# Fitting an antibody Fv to a helix-turn-helix protein

This site poses a problem of mixed chemistry. Glutamates, an arginine and lysines share a small, largely helical surface with methionine, leucine and tyrosine, so a binder must accommodate both signs of charge alongside nonpolar patches. The target is a helix-turn-helix domain protein from Eubacteriaceae, possibly one domain of a longer chain. All structures and binding effects here are predicted by computation, and none is measured.

Target sequence: MKEKSPSVWDIITPMEAAELLHMSRNSIYKLIHSDNTFPAVQAGNKWLIYKAKIPDWFEQKMACKQRHV

Starting antibody Fv: VH: EVQLQQSGADLVKPGASVKLSCTASGFSIYGYFMHWVKQRPEQGLEWIGRILAKYGSTKYDPKFQGKATITTDTSSNTAYLQLSSLTSEDTAVYYCASEENDTTIGMDYWGQGTSVTVSS VL: DIQMTQSPASLSASVGETVTITCRASGNIDFFLAWYQQKQGKSPQLLVYSASNLADGVPSRFSGSGSGTQYSLKINSLQPEDFGSYYCQHYSDEPYTFGGGTKLEIK

Here is the predicted structure of the unmutated complex.
Amino acid sequence: MKEKSPSVWDIITPMEAAELLHMSRNSIYKLIHSDNTFPAVQAGNKWLIYKAKIPDWFEQKMACKQRHV
Amino acid sequence: EVQLQQSGADLVKPGASVKLSCTASGFSIYGYFMHWVKQRPEQGLEWIGRILAKYGSTKYDPKFQGKATITTDTSSNTAYLQLSSLTSEDTAVYYCASEENDTTIGMDYWGQGTSVTVSS
Amino acid sequence: DIQMTQSPASLSASVGETVTITCRASGNIDFFLAWYQQKQGKSPQLLVYSASNLADGVPSRFSGSGSGTQYSLKINSLQPEDFGSYYCQHYSDEPYTFGGGTKLEIK
Repeated sequence: MKEKSPSVWDIITPMEAAELLHMSRNSIYKLIHSDNTFPAVQAGNKWLIYKAKIPDWFEQKMACKQRHV
Repeated sequence: EVQLQQSGADLVKPGASVKLSCTASGFSIYGYFMHWVKQRPEQGLEWIGRILAKYGSTKYDPKFQGKATITTDTSSNTAYLQLSSLTSEDTAVYYCASEENDTTIGMDYWGQGTSVTVSS
Repeated sequence: DIQMTQSPASLSASVGETVTITCRASGNIDFFLAWYQQKQGKSPQLLVYSASNLADGVPSRFSGSGSGTQYSLKINSLQPEDFGSYYCQHYSDEPYTFGGGTKLEIK
């Protein structure tokens, strides 16, 4: 039995992120590989996503892309 | 050891509903996609749909929209497939399969299958 | 929705031969392709994931390859236990879909 350490960052998988963001598996992996500012790190053969950082990432993208009226 | 144990064979009448079960041991379904796959006699495999138990979110092949309903009960570590308005086209073996919440590996554990026969 | 075209539908071969089964996707699936083996009367078993990675316990005579829309499963030096049905499946987007299957029989 392994105890799971608490995570301040709220780590999720790419498929969990896709589910929450309403994206396909293809789209979330393209995002991770194409945008190095997306809050994801690679650990071995797995990607780890910092769920808690996703809102900050959206704010940065909105500032860069300018909002439409 | 990881195992998916499915409910026993069903013989049902047209127009009825059936609810199949798939109980996991060796892991919690909470962190998994639980899939259902149909195989008609002497035919290939058809993906029905899946549920991500952590969020209760489902996706279905359009062919099974309105036919299939996938649910889970995390307290019993069980996934369910309900099939409604049964016809002879629903006669098949139904498999459950698990996919770890890691998007690079496919369905790596399969149940033994449940035979459903729809007859008058 | 992405559809998988698997060929051939059936294949006869002798023990010791090498065979190749192919799948074509109707759209780019970016290596999100699995191969399953199903022996008569049994559940399917995962052979290959991510197009080319062997599942645990799968003999090295199996190999997967491909990219984009074209994928192959190769079985070198067939053994008696390799006869059965094989299915490809994409999992790049939902719905997942299987190829039509290939029945591999002893010649």

Numbering runs sequentially along each chain. Antibody residues are marked heavy or light, and unmarked residues belong to the target. Initially, heavy CDR-H2 faces Glu16, Glu19 and Leu20, CDR-H3 spans Thr13, Met15, Arg25 and Lys46, and the light chain meets Ser24 through Tyr29. Each mutant is built from and compared with the reference, the best design so far.

## The heavy loops around Thr13 to Leu20

The first mutant takes heavy Tyr55 to Phe and heavy Asn101 to Thr, and predicted affinity rises sharply. In CDR-H2, heavy Phe55 keeps the ring against Glu16 and Leu20 and also touches Glu19, while heavy Leu52 gains Glu16. In CDR-H3, heavy Thr101 retains asparagine's hydrogen bonds to Thr13 but trades Glu16 for Met15, adding packing and a bond between backbones. The shorter side chain may seat the loop more closely, though neither swap is tested alone. This mutant becomes the reference.

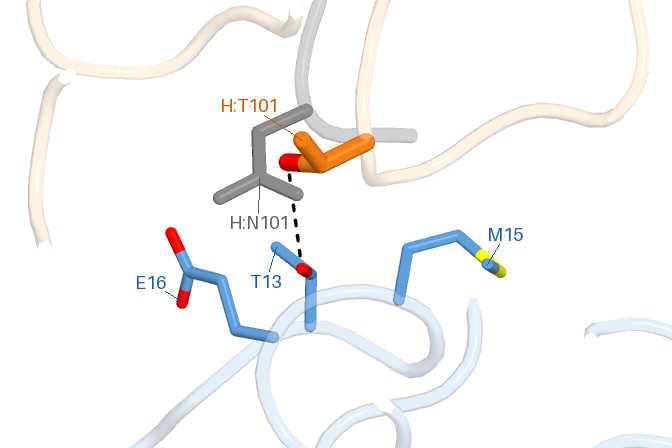
Heavy Asn101 to Thr beside Thr13, Met15 and Glu16, with the old side chain gray, the new one orange and target residues blue. Here and below, any dashes link polar atoms that lie close in one sampled model; some don't hold up in repeat predictions, and the text doesn't count them.

## The pocket around Arg25 and Asn26

Changing light Ser92 to Asp makes the Fv far less likely to bind, by the model. This CDR-L3 serine bonds through its backbone to the backbones of Arg25 and Asn26. Aspartate instead forms a salt bridge with Lys30, and the pose shifts. Heavy Glu100 gains a bridge to Lys46, but heavy Arg50 loses its bridge to Glu19. The new charge pairs apparently cannot repay the disturbed fit, and serine stays.

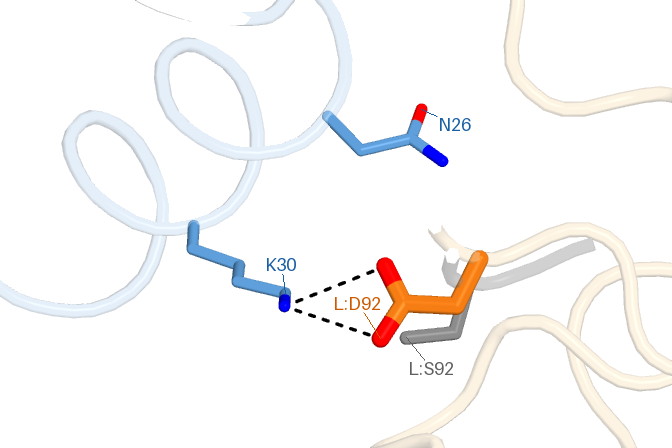
Light Ser92 to Asp near Asn26 and Lys30, with the old binder laid onto the new pose.

With heavy Glu99 to Leu and light Tyr91 to Phe, the design ranks far worse. Heavy Glu99 in CDR-H3 forms a salt bridge with Arg25, which leucine only grazes. Light Phe91 preserves the tyrosine's packing and backbone bond to that arginine, but light Tyr96 loses its hydrogen bond there, and heavy Thr101 lets go of Met15. Removing the arginine's countercharge is the likelier cause, although the swaps are not separated. Both are dropped.

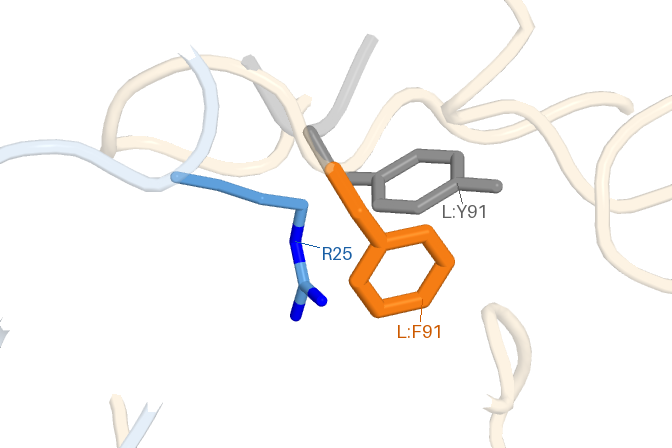
Light Tyr91 to Phe beside Arg25.

## The contacts at Met15 and Tyr29

Heavy Phe33 to Val, in CDR-H1, ranks better. The phenyl ring rests on Met15, whereas valine hardly reaches it, and heavy Asp102 gains a backbone hydrogen bond with the backbone of Trp47. Giving up bulk here may let CDR-H3 settle against the target's strand. Valine joins the reference.

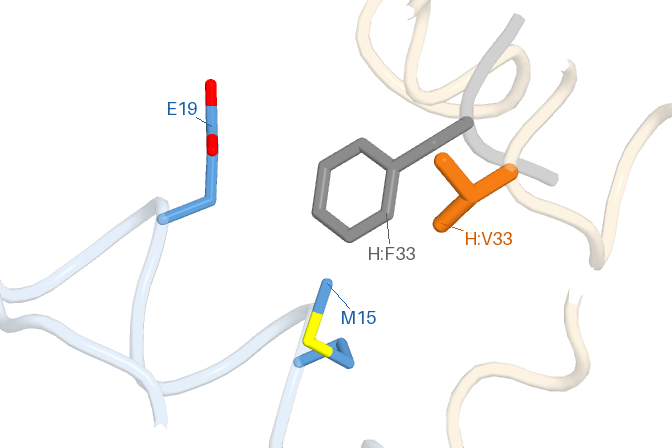
Heavy Phe33 to Val near Met15 and Glu19.

Predicted affinity falls with heavy Thr104 to Asp. This CDR-H3 threonine lies against Tyr29, while aspartate makes only glancing contact with Tyr29 and Arg25. A carboxylate is costly to strip of water and may suit this aromatic neighbor less well than threonine, with its methyl group. The reference is unchanged.

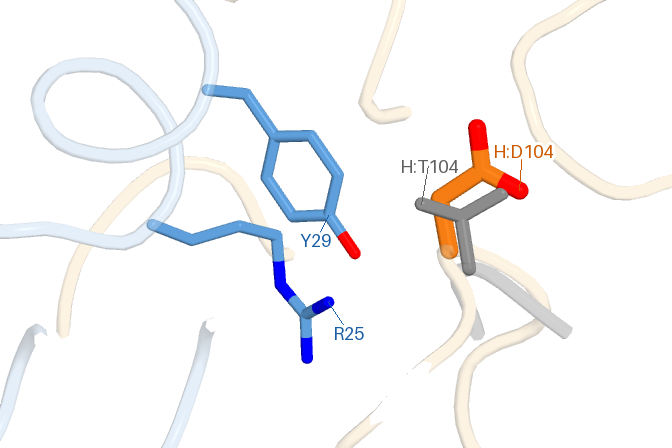
Heavy Thr104 to Asp near Arg25 and Tyr29.

The next mutant pairs heavy Thr101 to Val with light Phe32 to Tyr and ranks far worse. In the reference, heavy Thr101 holds Thr13 and Met15, and light Phe32 in CDR-L1 lies against Arg25, Asn26 and Tyr29. Valine removes a hydroxyl from a hydrogen-bonding position, and tyrosine adds one to a packed ring. Either could be harmful, but the mutant has no reliably predicted pose, so contacts cannot settle the question. Neither swap is kept.

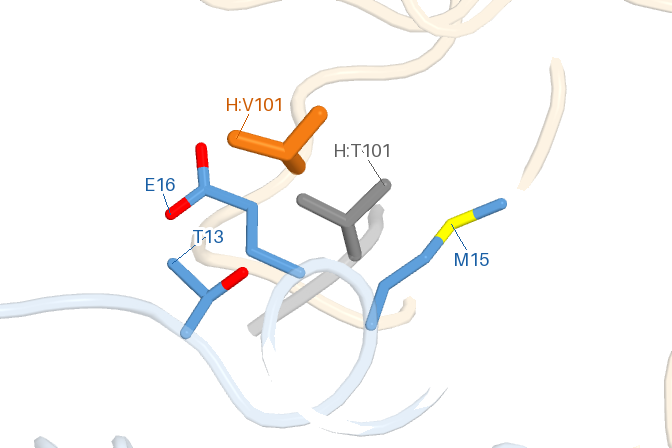
Heavy Thr101 to Val, with Thr13, Met15 and Glu16.

## The charged partners of Glu16 and Arg25

Heavy Lys54 to Thr together with light Tyr96 to Asp is more likely to bind, by the model. In CDR-H2, threonine replaces lysine's salt bridge to Glu16 with a hydrogen bond and maintains the packing. In CDR-L3, aspartate turns tyrosine's hydrogen bond to Arg25 into a salt bridge. Heavy Glu100 also bridges to Lys46, and heavy Thr103 settles against Asn45 and Lys46. Another acid beside the arginine is a plausible benefit, but the credit belongs to the pair, and both swaps enter the reference.

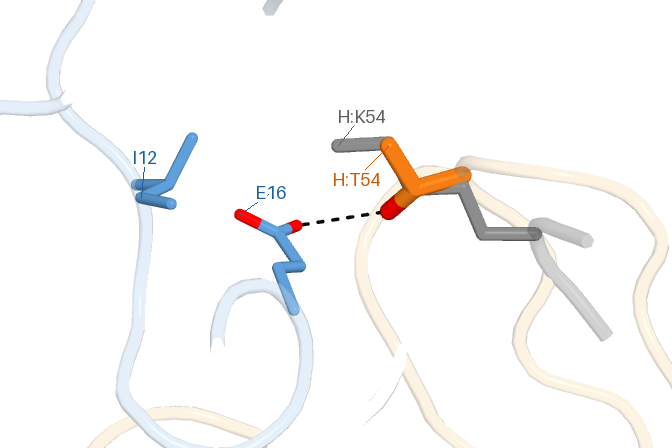
Heavy Lys54 to Thr near Ile12 and Glu16.

Combining heavy Val33 to Phe with heavy Thr104 to Asp ranks worse. The ring returns to Met15, and this time aspartate forms a salt bridge with Arg25 and a hydrogen bond with Tyr29. However, CDR-H3 loses the heavy Glu100 bridge to Lys46, the heavy Asp102 bond to Trp47 and the heavy Thr103 contact with Asn45. This fits the idea that a small heavy residue 33 helps the loop reach the strand, though the aspartate may contribute too. The reference stands.

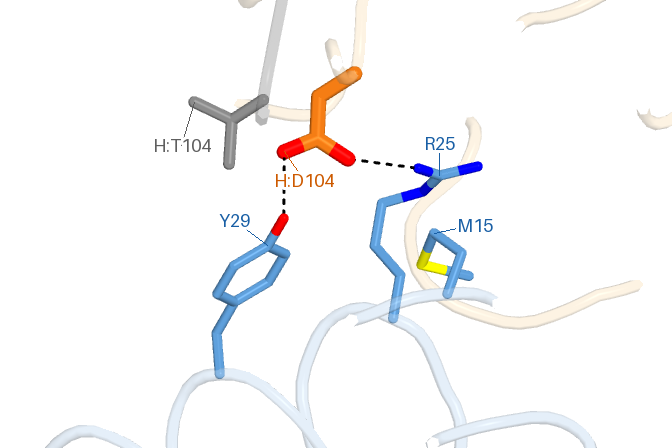
Heavy Thr104 to Asp among Met15, Arg25 and Tyr29.

## CDR-L3 against Asn26

For heavy Thr104 to Asp plus light Ser92 to Asn, predicted affinity falls steeply. Aspartate stays against Tyr29, as threonine does. Light Ser92 in the current reference has a further hydrogen bond to Asn26 besides its backbone bonds. Asparagine loses this and the backbone bond to Arg25, keeping the backbone link to Asn26 and leaning on that residue. Light Asp30 stops packing on Asn26, and light Asp93 loses its bond to Ser24, suggesting a loosened light-chain edge. The pair is set aside.

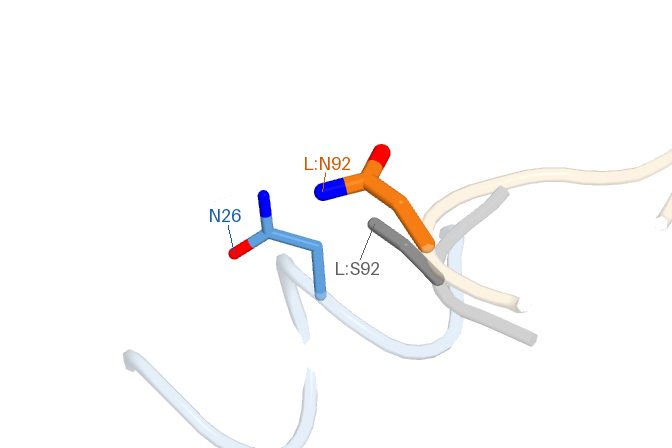
Light Ser92 to Asn beside Asn26.

Heavy Leu52 to Gly with light Ser92 to Thr leaves the Fv much less likely to bind, by the model. Glycine removes the CDR-H2 side chain that covers Glu16 and Glu19. Threonine preserves serine's backbone bonds but not its additional bond to Asn26, and CDR-H3 loses contacts with Asn45, Lys46 and Trp47. Either the gap or the added branch could be responsible, and neither is carried forward.

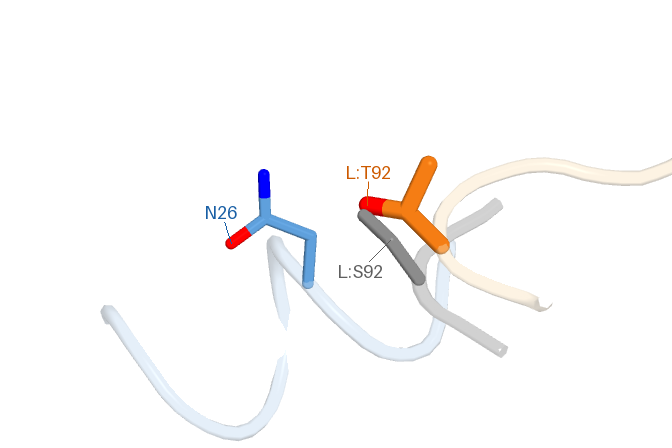
Light Ser92 to Thr beside Asn26.

On its own, light Ser92 to Lys ranks far worse. Lysine touches Asn26 but makes none of serine's hydrogen bonds, while light Asp30 loses its hold on Asn26 and light Asp93 its packing on Ser24. Since aspartate also fares badly here, a poor fit close to the target backbone seems a better explanation than the sign of the charge. Serine remains.

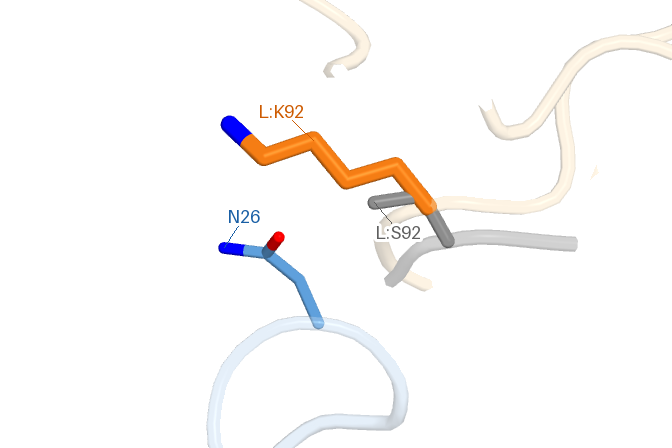
Light Ser92 to Lys beside Asn26.

Light Ser92 to Asn, now alone, lowers predicted affinity. Both backbone bonds survive, but packing replaces the additional hydrogen bond to Asn26. Light Asp93 again loses its bond to Ser24, and heavy Thr103 leaves Asn45 and Lys46. The retained backbone pairing may explain why the loss is milder than with aspartate or lysine. The reference keeps serine.

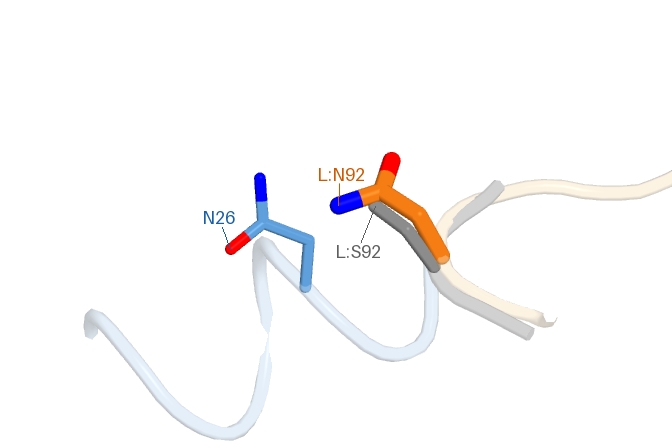
Light Ser92 to Asn, as a single swap, beside Asn26.

## The flanks of the heavy-chain surface

A mutant carrying heavy Phe55 to Lys and heavy Thr103 to Ser shows a large fall in predicted affinity. The ring covers Glu16, Glu19 and Leu20, whereas lysine finds no lasting partner despite the nearby acids. Heavy Leu52 and heavy Thr54 also lose Glu16. Serine, lacking threonine's methyl, gives up the packing on Asn45 and Lys46 and merely brushes Tyr29 and Lys46. Both swaps remove packing, so the cost cannot be assigned, and both are discarded.

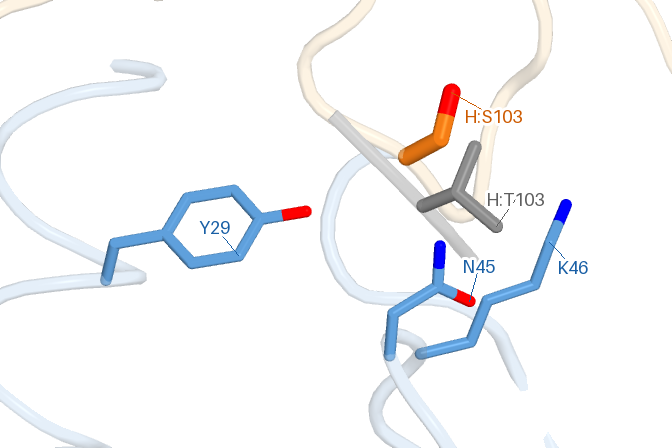
Heavy Thr103 to Ser near Tyr29, Asn45 and Lys46.

In CDR-H1, heavy Gly31 to Asn and heavy Val33 to Pro together rank far worse. Glycine only skims Glu16, while asparagine reaches Lys4, and proline loses valine's faint contact with Met15. CDR-H3 picks up contacts with Arg25 and Tyr29, but heavy Thr101 loses its backbone bonds to Thr13 and Met15. Replacing flexible glycine and inserting rigid proline may reshape CDR-H1 enough to disturb the neighboring loop. The reference holds.

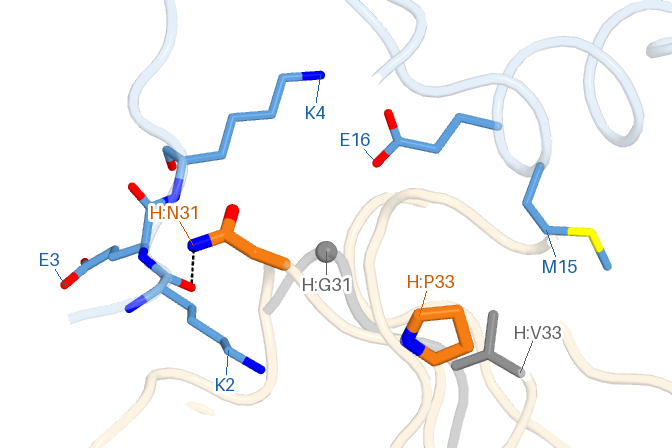
Heavy Gly31 to Asn and heavy Val33 to Pro, with Lys4, Met15 and Glu16 among the target residues drawn.

Heavy Tyr30 to Phe with heavy Tyr32 to Arg ranks about the same. Neither CDR-H1 position has a stable contact with the target before or after, which probably explains why even a new charge makes little difference. The reference keeps both tyrosines.

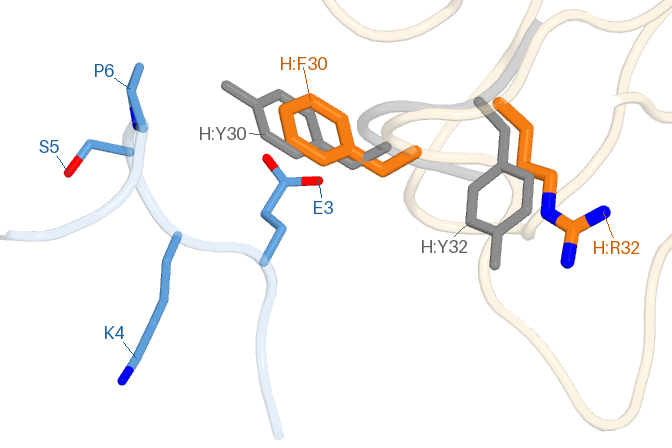
Heavy Tyr30 to Phe and heavy Tyr32 to Arg, with Glu3, Lys4, Ser5 and Pro6.

## The whole interface

The best design carries heavy Phe33 to Val, heavy Lys54 to Thr, heavy Tyr55 to Phe, heavy Asn101 to Thr and light Tyr96 to Asp. It ranks far better than the starting Fv, and its predicted interface is moderately confident.

Final antibody Fv: VH: EVQLQQSGADLVKPGASVKLSCTASGFSIYGYVMHWVKQRPEQGLEWIGRILATFGSTKYDPKFQGKATITTDTSSNTAYLQLSSLTSEDTAVYYCASEETDTTIGMDYWGQGTSVTVSS VL: DIQMTQSPASLSASVGETVTITCRASGNIDFFLAWYQQKQGKSPQLLVYSASNLADGVPSRFSGSGSGTQYSLKINSLQPEDFGSYYCQHYSDEPDTFGGGTKLEIK

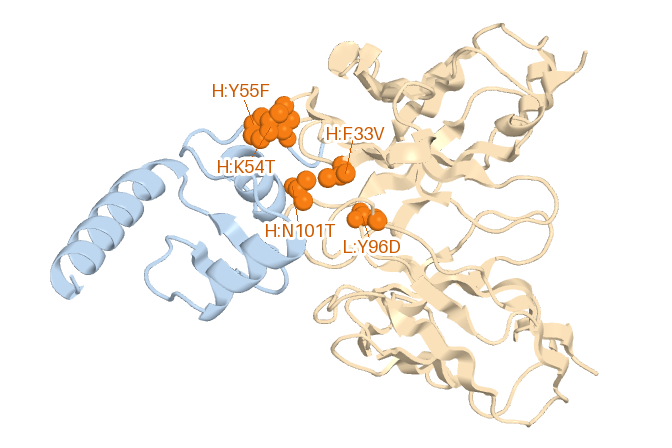
The whole final complex, with the target pale blue, the binder pale orange and side chains that differ from the start as orange spheres.

The predictions favor acids at heavy 99 and light 96 around Arg25, with aromatic rings at light 32 and light 91 alongside. Lys46 pairs with heavy Glu100 and heavy Asp102, and Glu19 with heavy Arg50. Across Glu16 to Leu20, the favored design uses nonpolar cover from heavy Leu52 and heavy Phe55, plus hydroxyls at heavy 54 and heavy 57. Threonines at heavy 101, 103 and 104 fit Thr13 and Met15, Asn45 and Lys46, and Tyr29, respectively. Many of these preferences rest on paired swaps or on contacts alone.

The clearest predicted preferences come from single swaps: a small serine at light 92 against the Arg25 and Asn26 backbone, valine over phenylalanine at heavy 33, and threonine over aspartate at heavy 104. The predictions argue against larger or charged side chains at light 92, and against adding a salt bridge at the expense of close packing and backbone hydrogen bonds.